# Mutating a minibinder against a type I restriction enzyme R protein domain

The target was the Type I restriction enzyme R protein N-terminal domain-containing protein.

Target sequence: MQQLSFPTYEFRFKNSKNKIHIFDQIRKKFILLQPEEWVRQHVVKYLIHQKNYPISLINVEKVLTVNGLKKRYDVIVYNSDGSIELIVECKAPTIPISQATFDQIARYNSALRGNLLMVTNGLQHYYCKMDYEKEKYIFLKDIPPYML

Starting minibinder: NLTAAQVVHGMNMEQFPIFLKALKKVMGAEDGDIFVMIEPDKVTARLEGEPPSVELVEKGVEEYKRVMAELAKQ

Co-folded model of the target and the binder:
Amino acid sequence: MQQLSFPTYEFRFKNSKNKIHIFDQIRKKFILLQPEEWVRQHVVKYLIHQKNYPISLINVEKVLTVNGLKKRYDVIVYNSDGSIELIVECKAPTIPISQATFDQIARYNSALRGNLLMVTNGLQHYYCKMDYEKEKYIFLKDIPPYML
Amino acid sequence: NLTAAQVVHGMNMEQFPIFLKALKKVMGAEDGDIFVMIEPDKVTARLEGEPPSVELVEKGVEEYKRVMAELAKQ
């Protein structure tokens, strides 16, 4: 399996009719394995095991209506009050992430008013805290552990 | 001398499907579904409703190596 810049985690696979599926513990089903899905599943494990994010607050491939348009988000983590704590944008490992690309993703996701943003291709990870009053964001070295 | 688990962990996205095909053959499940669990230090395989087996993975890696050696001759 392609090695990513994450810890090694436990994964479950199903091979059916020459198609490989990976188990998604959030959606509780096997999902067709693709390079971006490999990254997304590592992000989920990272949030749970390294950052103590409650599983019940993590959403994968969620569709939300933003300004009248339906958009699908890779990973969203809510706070218990319904506000959005973290937004994660996942890319396949072959897609480089530049500073300019990160700026565009941060502006694009600002409509959700999430506290934190993570952008990753599994090999490069970028994190920021959003500041909506000052209309900017501050890069972090990592996301903080989940605080109740 | 890598263990079977280390061999599986080292596979890329092109090698893993070849291994799974070899594994299905040794399990007698070429037309069926198999399940594989990959942990940091252990890899197991099973059929639906059966217990997980490290021995099946070991045999699957042996068959995978035979297949890869044969492909290298082409």

All structures were predicted, and every change in binding reported here was computed from the modelled interfaces rather than measured.

## Helix 2 and strand 1 of the binder

P17R ranked higher than the starting design. In binder helix 2, P17 had rested against target I20, whereas the arginine only grazed it, so the contacts did not explain the gain. Proline cannot donate a backbone hydrogen bond, and its removal may have suited the helix. This mutant became the working design.

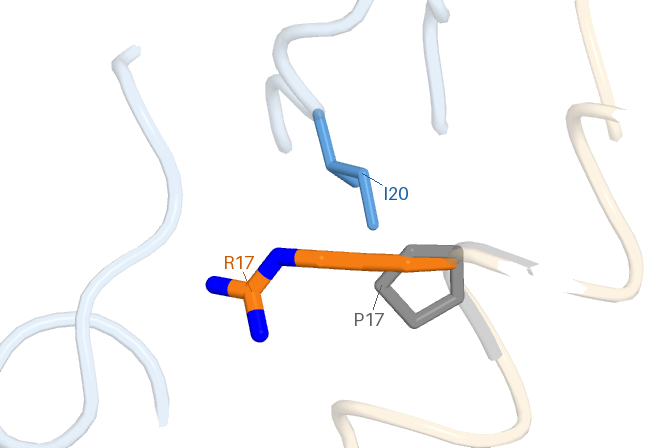
Binder mutation P17R beside target I20, with the old side chain in gray, the new one in orange and target residues in blue. Throughout, dashed lines are the polar contacts of just the one model drawn; only those that persist from model to model count as bonds in the text.

E39D left the ranking essentially unchanged. Binder E39, in strand 1, had lain against target E10, bringing like charges close together. The shorter aspartate eased that approach and kept the contact, but it remained acidic and offered no evident advantage. E39 was retained.

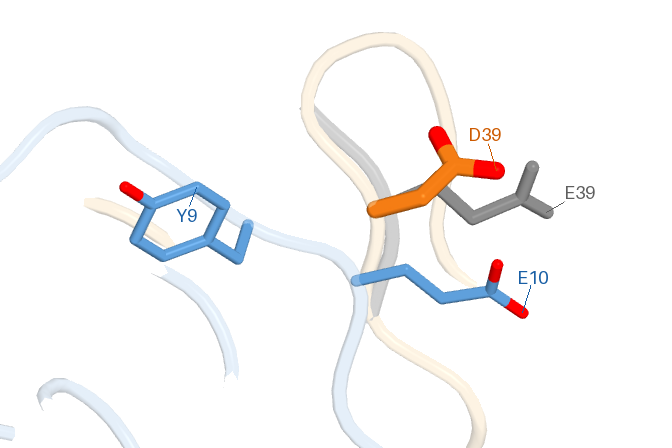
Binder mutation E39D with target Y9 and E10.

The mutant H9M+F16L+M37Q ranked far lower than the working design. Position 9, in binder helix 1, made only marginal contact with target M1 and T8 as either residue. In helix 2, F16 had lain against target M1, F13 and I20, and the smaller leucine no longer reached F13. In strand 1, glutamine at 37 kept the methionine's contact with target R12 but lost the one with E10.

Elsewhere, binder N12 gained a backbone hydrogen bond to target M1 and binder M13 met target P35, while binder P40 left target T8. Poorer hydrophobic packing at position 16 was a plausible cause, but the three mutations could not be separated, and none was kept.

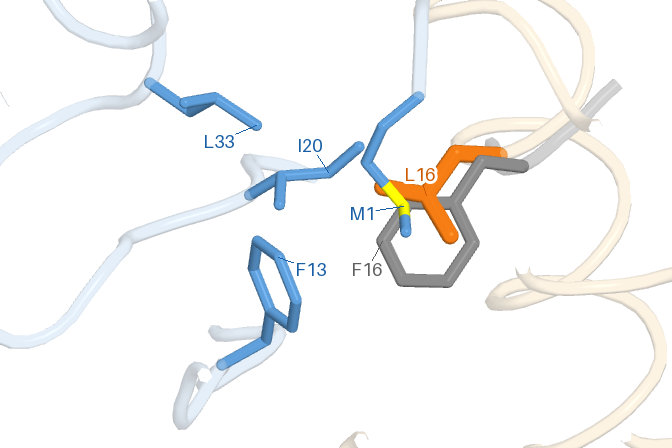
Binder mutation F16L with target M1, F13, I20 and L33.

With L20R, the design also ranked far lower. Binder L20, in helix 2, had sat against target N15 and I20, and the mutant could not be placed reliably on the target. Its contacts were therefore unknown, although a long, charged side chain was probably a poor substitute for leucine beside the nonpolar target I20. Leucine stayed.

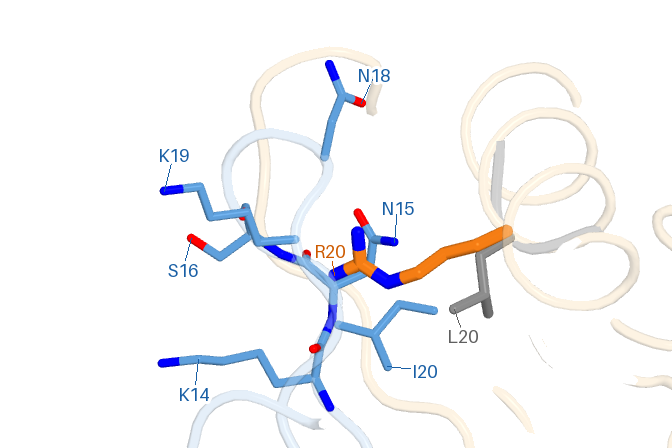
Binder mutation L20R, superposed on the earlier design's pose, with target K14, N15, S16, N18, K19 and I20.

V36T ranked much lower and was discarded. Binder V36, in strand 1, had shared a backbone hydrogen bond with target F13, part of a pairing between binder and target strands. Threonine lost that bond and only brushed target F11, R12 and F13. The hydrogen bond from binder K24 to target N15 also disappeared, as did the contact of binder P40 with target T8. Threonine resembles valine in shape, so the likely problem was its hydroxyl group at a site that preferred a nonpolar side chain.

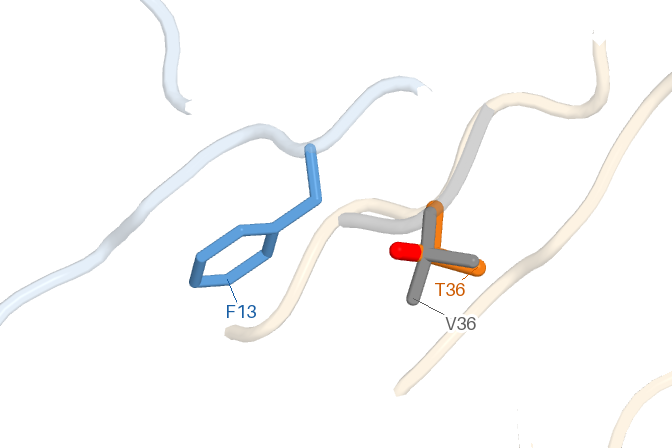
Binder mutation V36T with target F13.

F16I, too, ranked far below the working design. Of the phenylalanine's partners, target M1, F13 and I20, isoleucine kept only M1, and the binder shifted on the target. Binder V8 gained a backbone hydrogen bond to target M1, binder H9 met target Q3, and binder L20 moved from target N15 to F13. Hydrogen bonds from binder K24 to target N15 and from binder D33 to target S16 were lost.

This mutant isolated position 16. Since both leucine and isoleucine failed to reach target F13, hydrophobicity alone seemed insufficient, and the broad aromatic ring was probably needed to span the patch. F16 was kept.

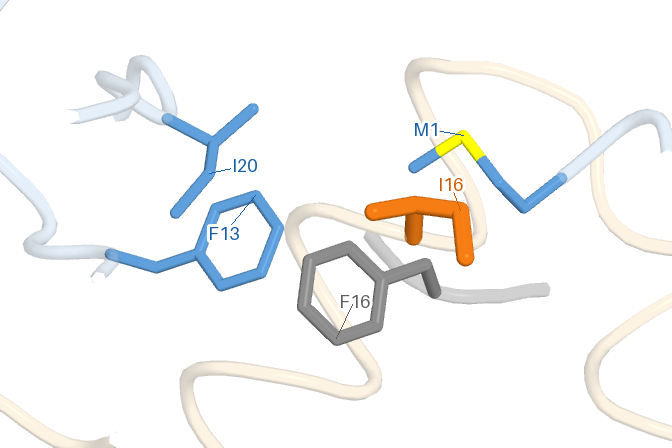
Binder mutation F16I with target M1, F13 and I20.

F35L ranked lower. In strand 1, binder F35 had contacted both target K14 and F30, while leucine reached only K14. The loss of packing between two aromatic side chains was the simplest explanation, and the working design still carried only P17R.

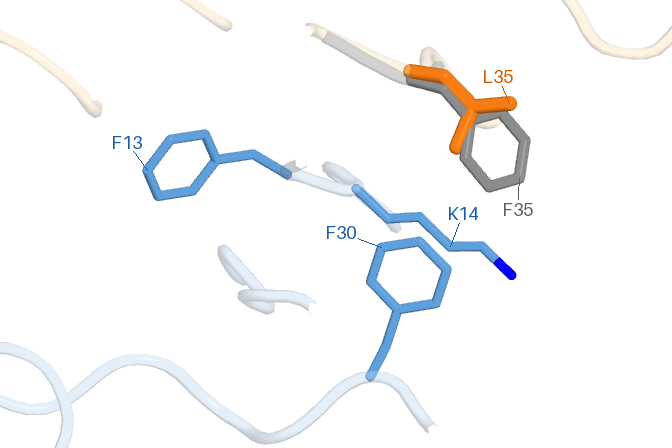
Binder mutation F35L with target F13, K14 and F30.

## Strand 1 and its surroundings

R17D+M37K+E62A ranked higher and became the working design. Where the arginine in helix 2 had only grazed target I20, D17 hydrogen-bonded to target N15 through both backbone and side chain and lay against K19 and I20. In strand 1, the methionine's contacts with target E10 and R12 gave way to K37 contacts with T8, Y9 and E10. Lysine may have suited the acidic E10, although no salt bridge was seen. Position 62, in helix 3, had no consistent target contact before or after.

The binder also moved. Its V8 and H9 formed backbone hydrogen bonds with target M1, and H9 bonded to target Q3, while binder L20 left target N15 and binder D33 left target S16. Binder I34 now paired with target F13 instead of N15, indicating that the strand had slid by two residues. The gain could not be assigned to any one mutation.

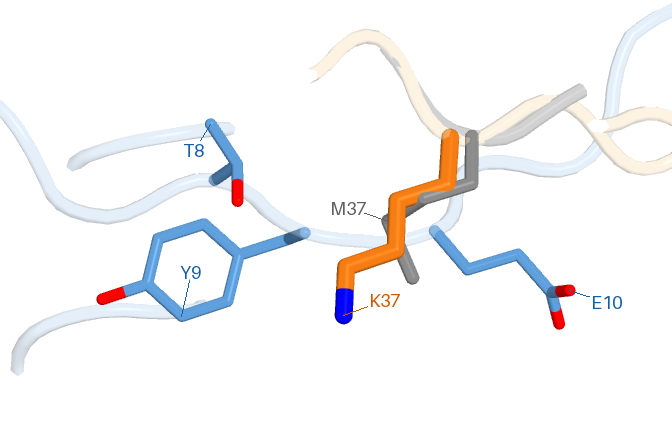
Binder mutation M37K with target T8, Y9 and E10, the old binder superposed on the new pose.

I34W ranked about level with this working design. The backbone hydrogen bond from this strand 1 position to target F13 survived, and the large indole ring added contacts with target F13, K14 and I20. Binder M13 also reached target W38, but binder K24 lost its hydrogen bond to target N15. These gains and losses may have cancelled, and isoleucine was retained.

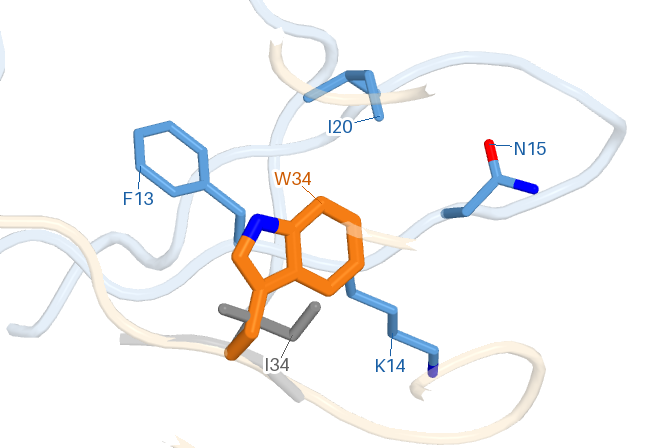
Binder mutation I34W with target F13, K14, N15 and I20.

L20K+I34H+E39Q ranked far lower and was dropped. In the working design, binder L20 had lain against target F13 and I20, binder I34 had paired with the F13 backbone, and binder E39 had touched target T8. The mutant had no dependable placement, so no new contacts could be read. The result echoed L20R and was consistent with a positive charge being unwelcome at position 20, but the other two mutations may have contributed.

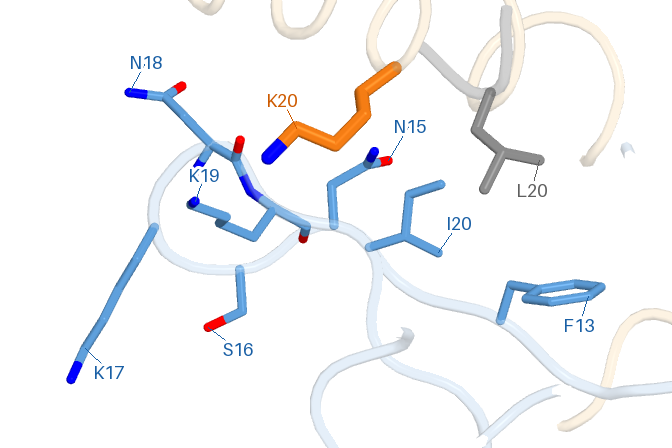
Binder mutation L20K, superposed on the earlier design's pose, with target F13, N15, S16, K17, N18, K19 and I20.

M13Y made no appreciable difference to the ranking. In binder helix 2, methionine and tyrosine both contacted target M1, L33, Q34 and P35. This largely nonpolar surface appeared to accept either a flexible chain or an aromatic ring, and methionine remained.

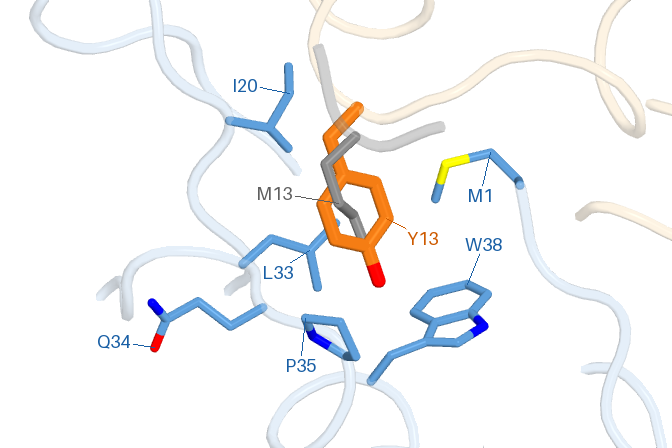
Binder mutation M13Y with target M1, I20, L33, Q34, P35 and W38.

D33S ranked higher. Binder D33, in the loop before strand 1, had formed a salt bridge with target R12 and lain against R12 and F30. Serine kept both contacts and replaced the salt bridge with a hydrogen bond, while binder D17 gained a contact with target N18. A small, neutral polar group may have fitted beside the F30 ring more comfortably than a carboxylate, which is costly to shield from water. D33S was added to the working design.

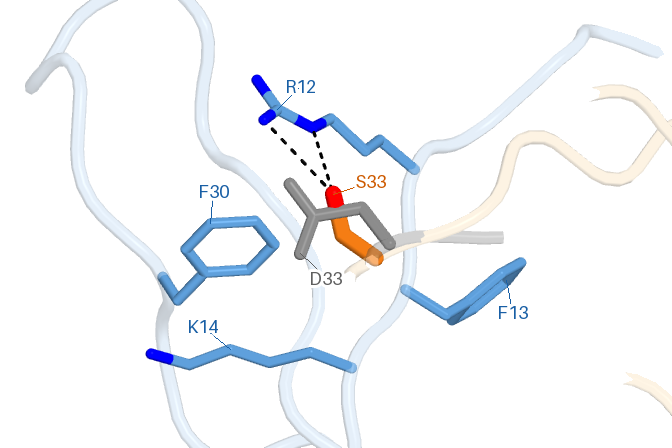
Binder mutation D33S with target R12, F13, K14 and F30.

## Binder positions facing target E10 and R12

R46L ranked far lower. Binder R46, in strand 2, had lain against target E10 and formed a salt bridge with it, whereas leucine made no lasting target contact. The binder shifted, losing the backbone hydrogen bonds from its V8 and H9 to target M1 and the bond from H9 to target Q3. New contacts of binder M13 with target W38, binder L20 with target N15 and binder S33 with target S16 did not compensate. The charge pair probably helped hold the binder in position, and R46 was kept.

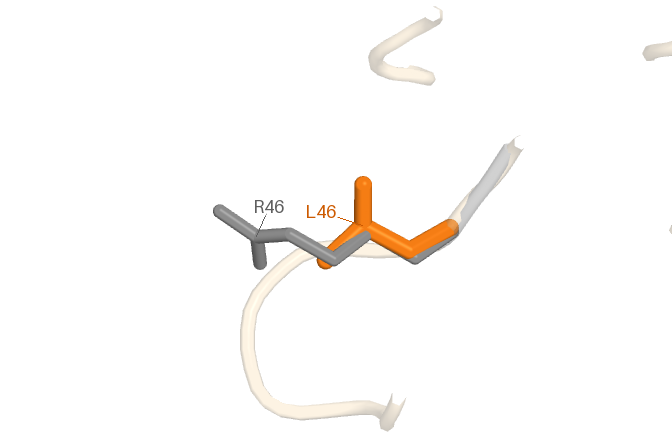
Binder mutation R46L, the old binder superposed on the new pose, with no target residue near enough to be drawn.

For S33A+F35V+P40A, the ranking was again much lower. Alanine at loop position 33 still touched target F30 but lost both the hydrogen bond and the packing with R12. In strand 1, F35 had covered target E10 and R12, and valine reached only E10. Loop residue P40 had grazed target Q3 and T8, and alanine grazed Q3 alone. Binder D17 also lost its contact with target N18, and binder R46 its packing against target E10.

Two of the mutations thus withdrew contacts from target R12, a possible cause of the decline, though none was tested alone. The working design was unchanged.

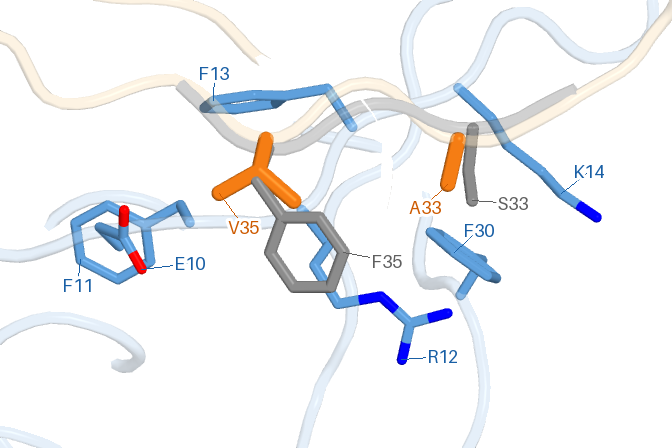
Binder mutations S33A and F35V with target E10, F11, R12, F13, K14 and F30.

## Helices 1 and 2 of the binder

V8L ranked about the same as the working design. This helix 1 position bonded to target M1 through its backbone, which leucine did equally well, so side-chain identity probably mattered little. Binder M13 gained a contact with target Q34, and binder H9 lost its hydrogen bond to target Q3. Valine was kept.

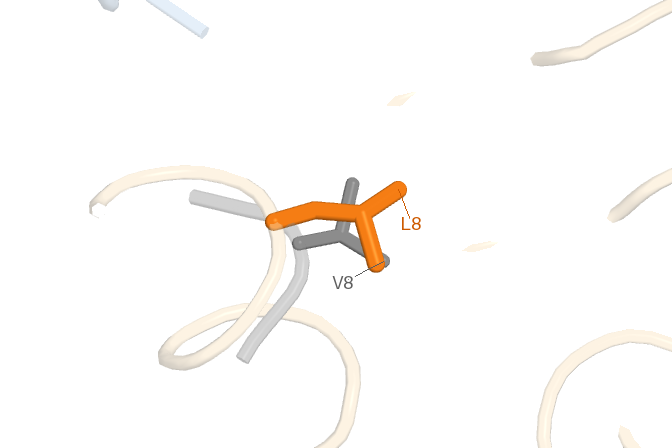
Binder mutation V8L, with no target residue near enough to be drawn.

D17L neither raised nor lowered the ranking noticeably. Leucine gave up the aspartate's hydrogen bonds to target N15 and its contacts with N18 and K19, lying instead against target I20 and L33. Binder F16 moved from target I20 to L33, and binder K21 exchanged its packing against target N15 for a hydrogen bond to the N18 backbone. Binder M13 reached target W38, and the bond from binder H9 to target Q3 was lost.

Nonpolar contacts appeared to offset the lost polar ones, suggesting that the D17 hydrogen bonds were replaceable. Aspartate stayed in the working design.

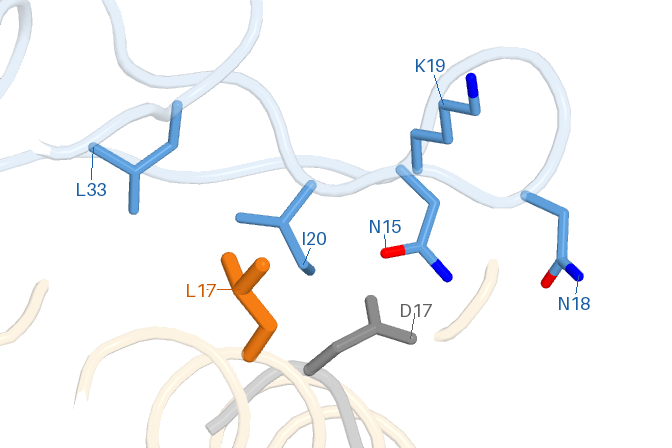
Binder mutation D17L with target N15, N18, K19, I20 and L33.

K21R ranked on a par with the working design and was not adopted. In helix 2, both side chains lay against target N15 and hydrogen-bonded to N18. Either long, basic residue seemed able to serve these polar partners.

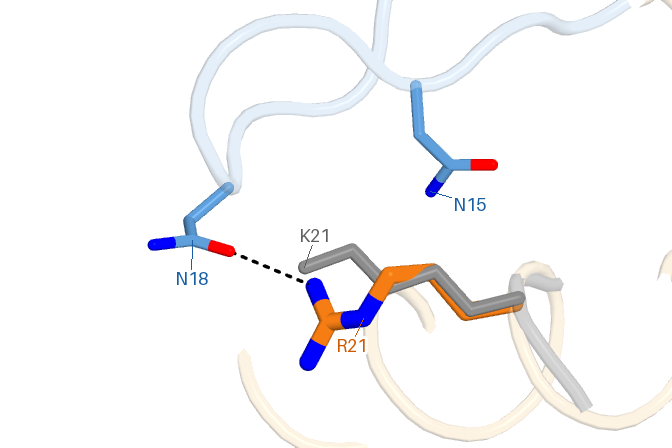
Binder mutation K21R with target N15 and N18.

## The interface as a whole

The best design was the D33S mutant, which differed from the starting sequence by P17D+D33S+M37K+E62A. It ranked far higher than the start, and its interface was predicted with confidence.

Final minibinder: NLTAAQVVHGMNMEQFDIFLKALKKVMGAEDGSIFVKIEPDKVTARLEGEPPSVELVEKGVAEYKRVMAELAKQ

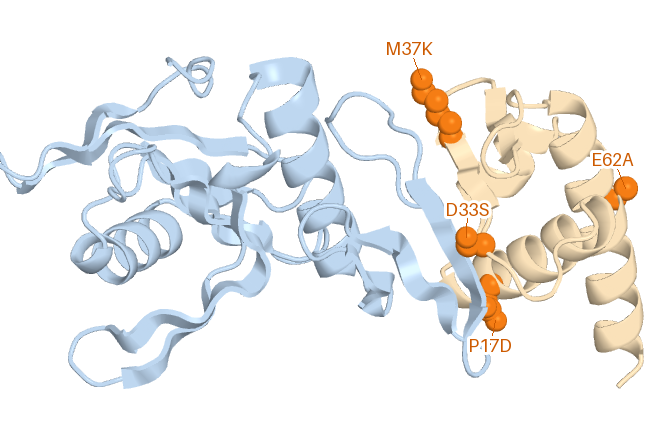
The final complex, with the target in pale blue, the binder in pale orange and side chains that differ from the start as orange spheres.

The predictions favored a binder that paired a strand with the target, joining the backbones of binder I34 and V36 to target F13 and F11. Beside this pairing, they favored an aromatic residue at binder position 16 across target M1, F13 and I20, leucine at 20, nonpolar valine at 36 and phenylalanine at 35. Binder V8, H9 and M11 held target M1 through backbone hydrogen bonds.

Around these contacts, the predictions favored arginine at binder position 46 opposite target E10 and a small, neutral hydrogen-bonding residue at 33 beside target R12 and F30. K37 lay along target T8, Y9 and E10, although its contribution was never isolated. Binder positions 8, 13, 17, 21, 34 and 39 each accepted an alternative with little change in predicted binding. The changes to avoid were smaller aliphatic side chains at 16 or 35, a positive charge at 20, a polar group at 36 and loss of the charge at 46.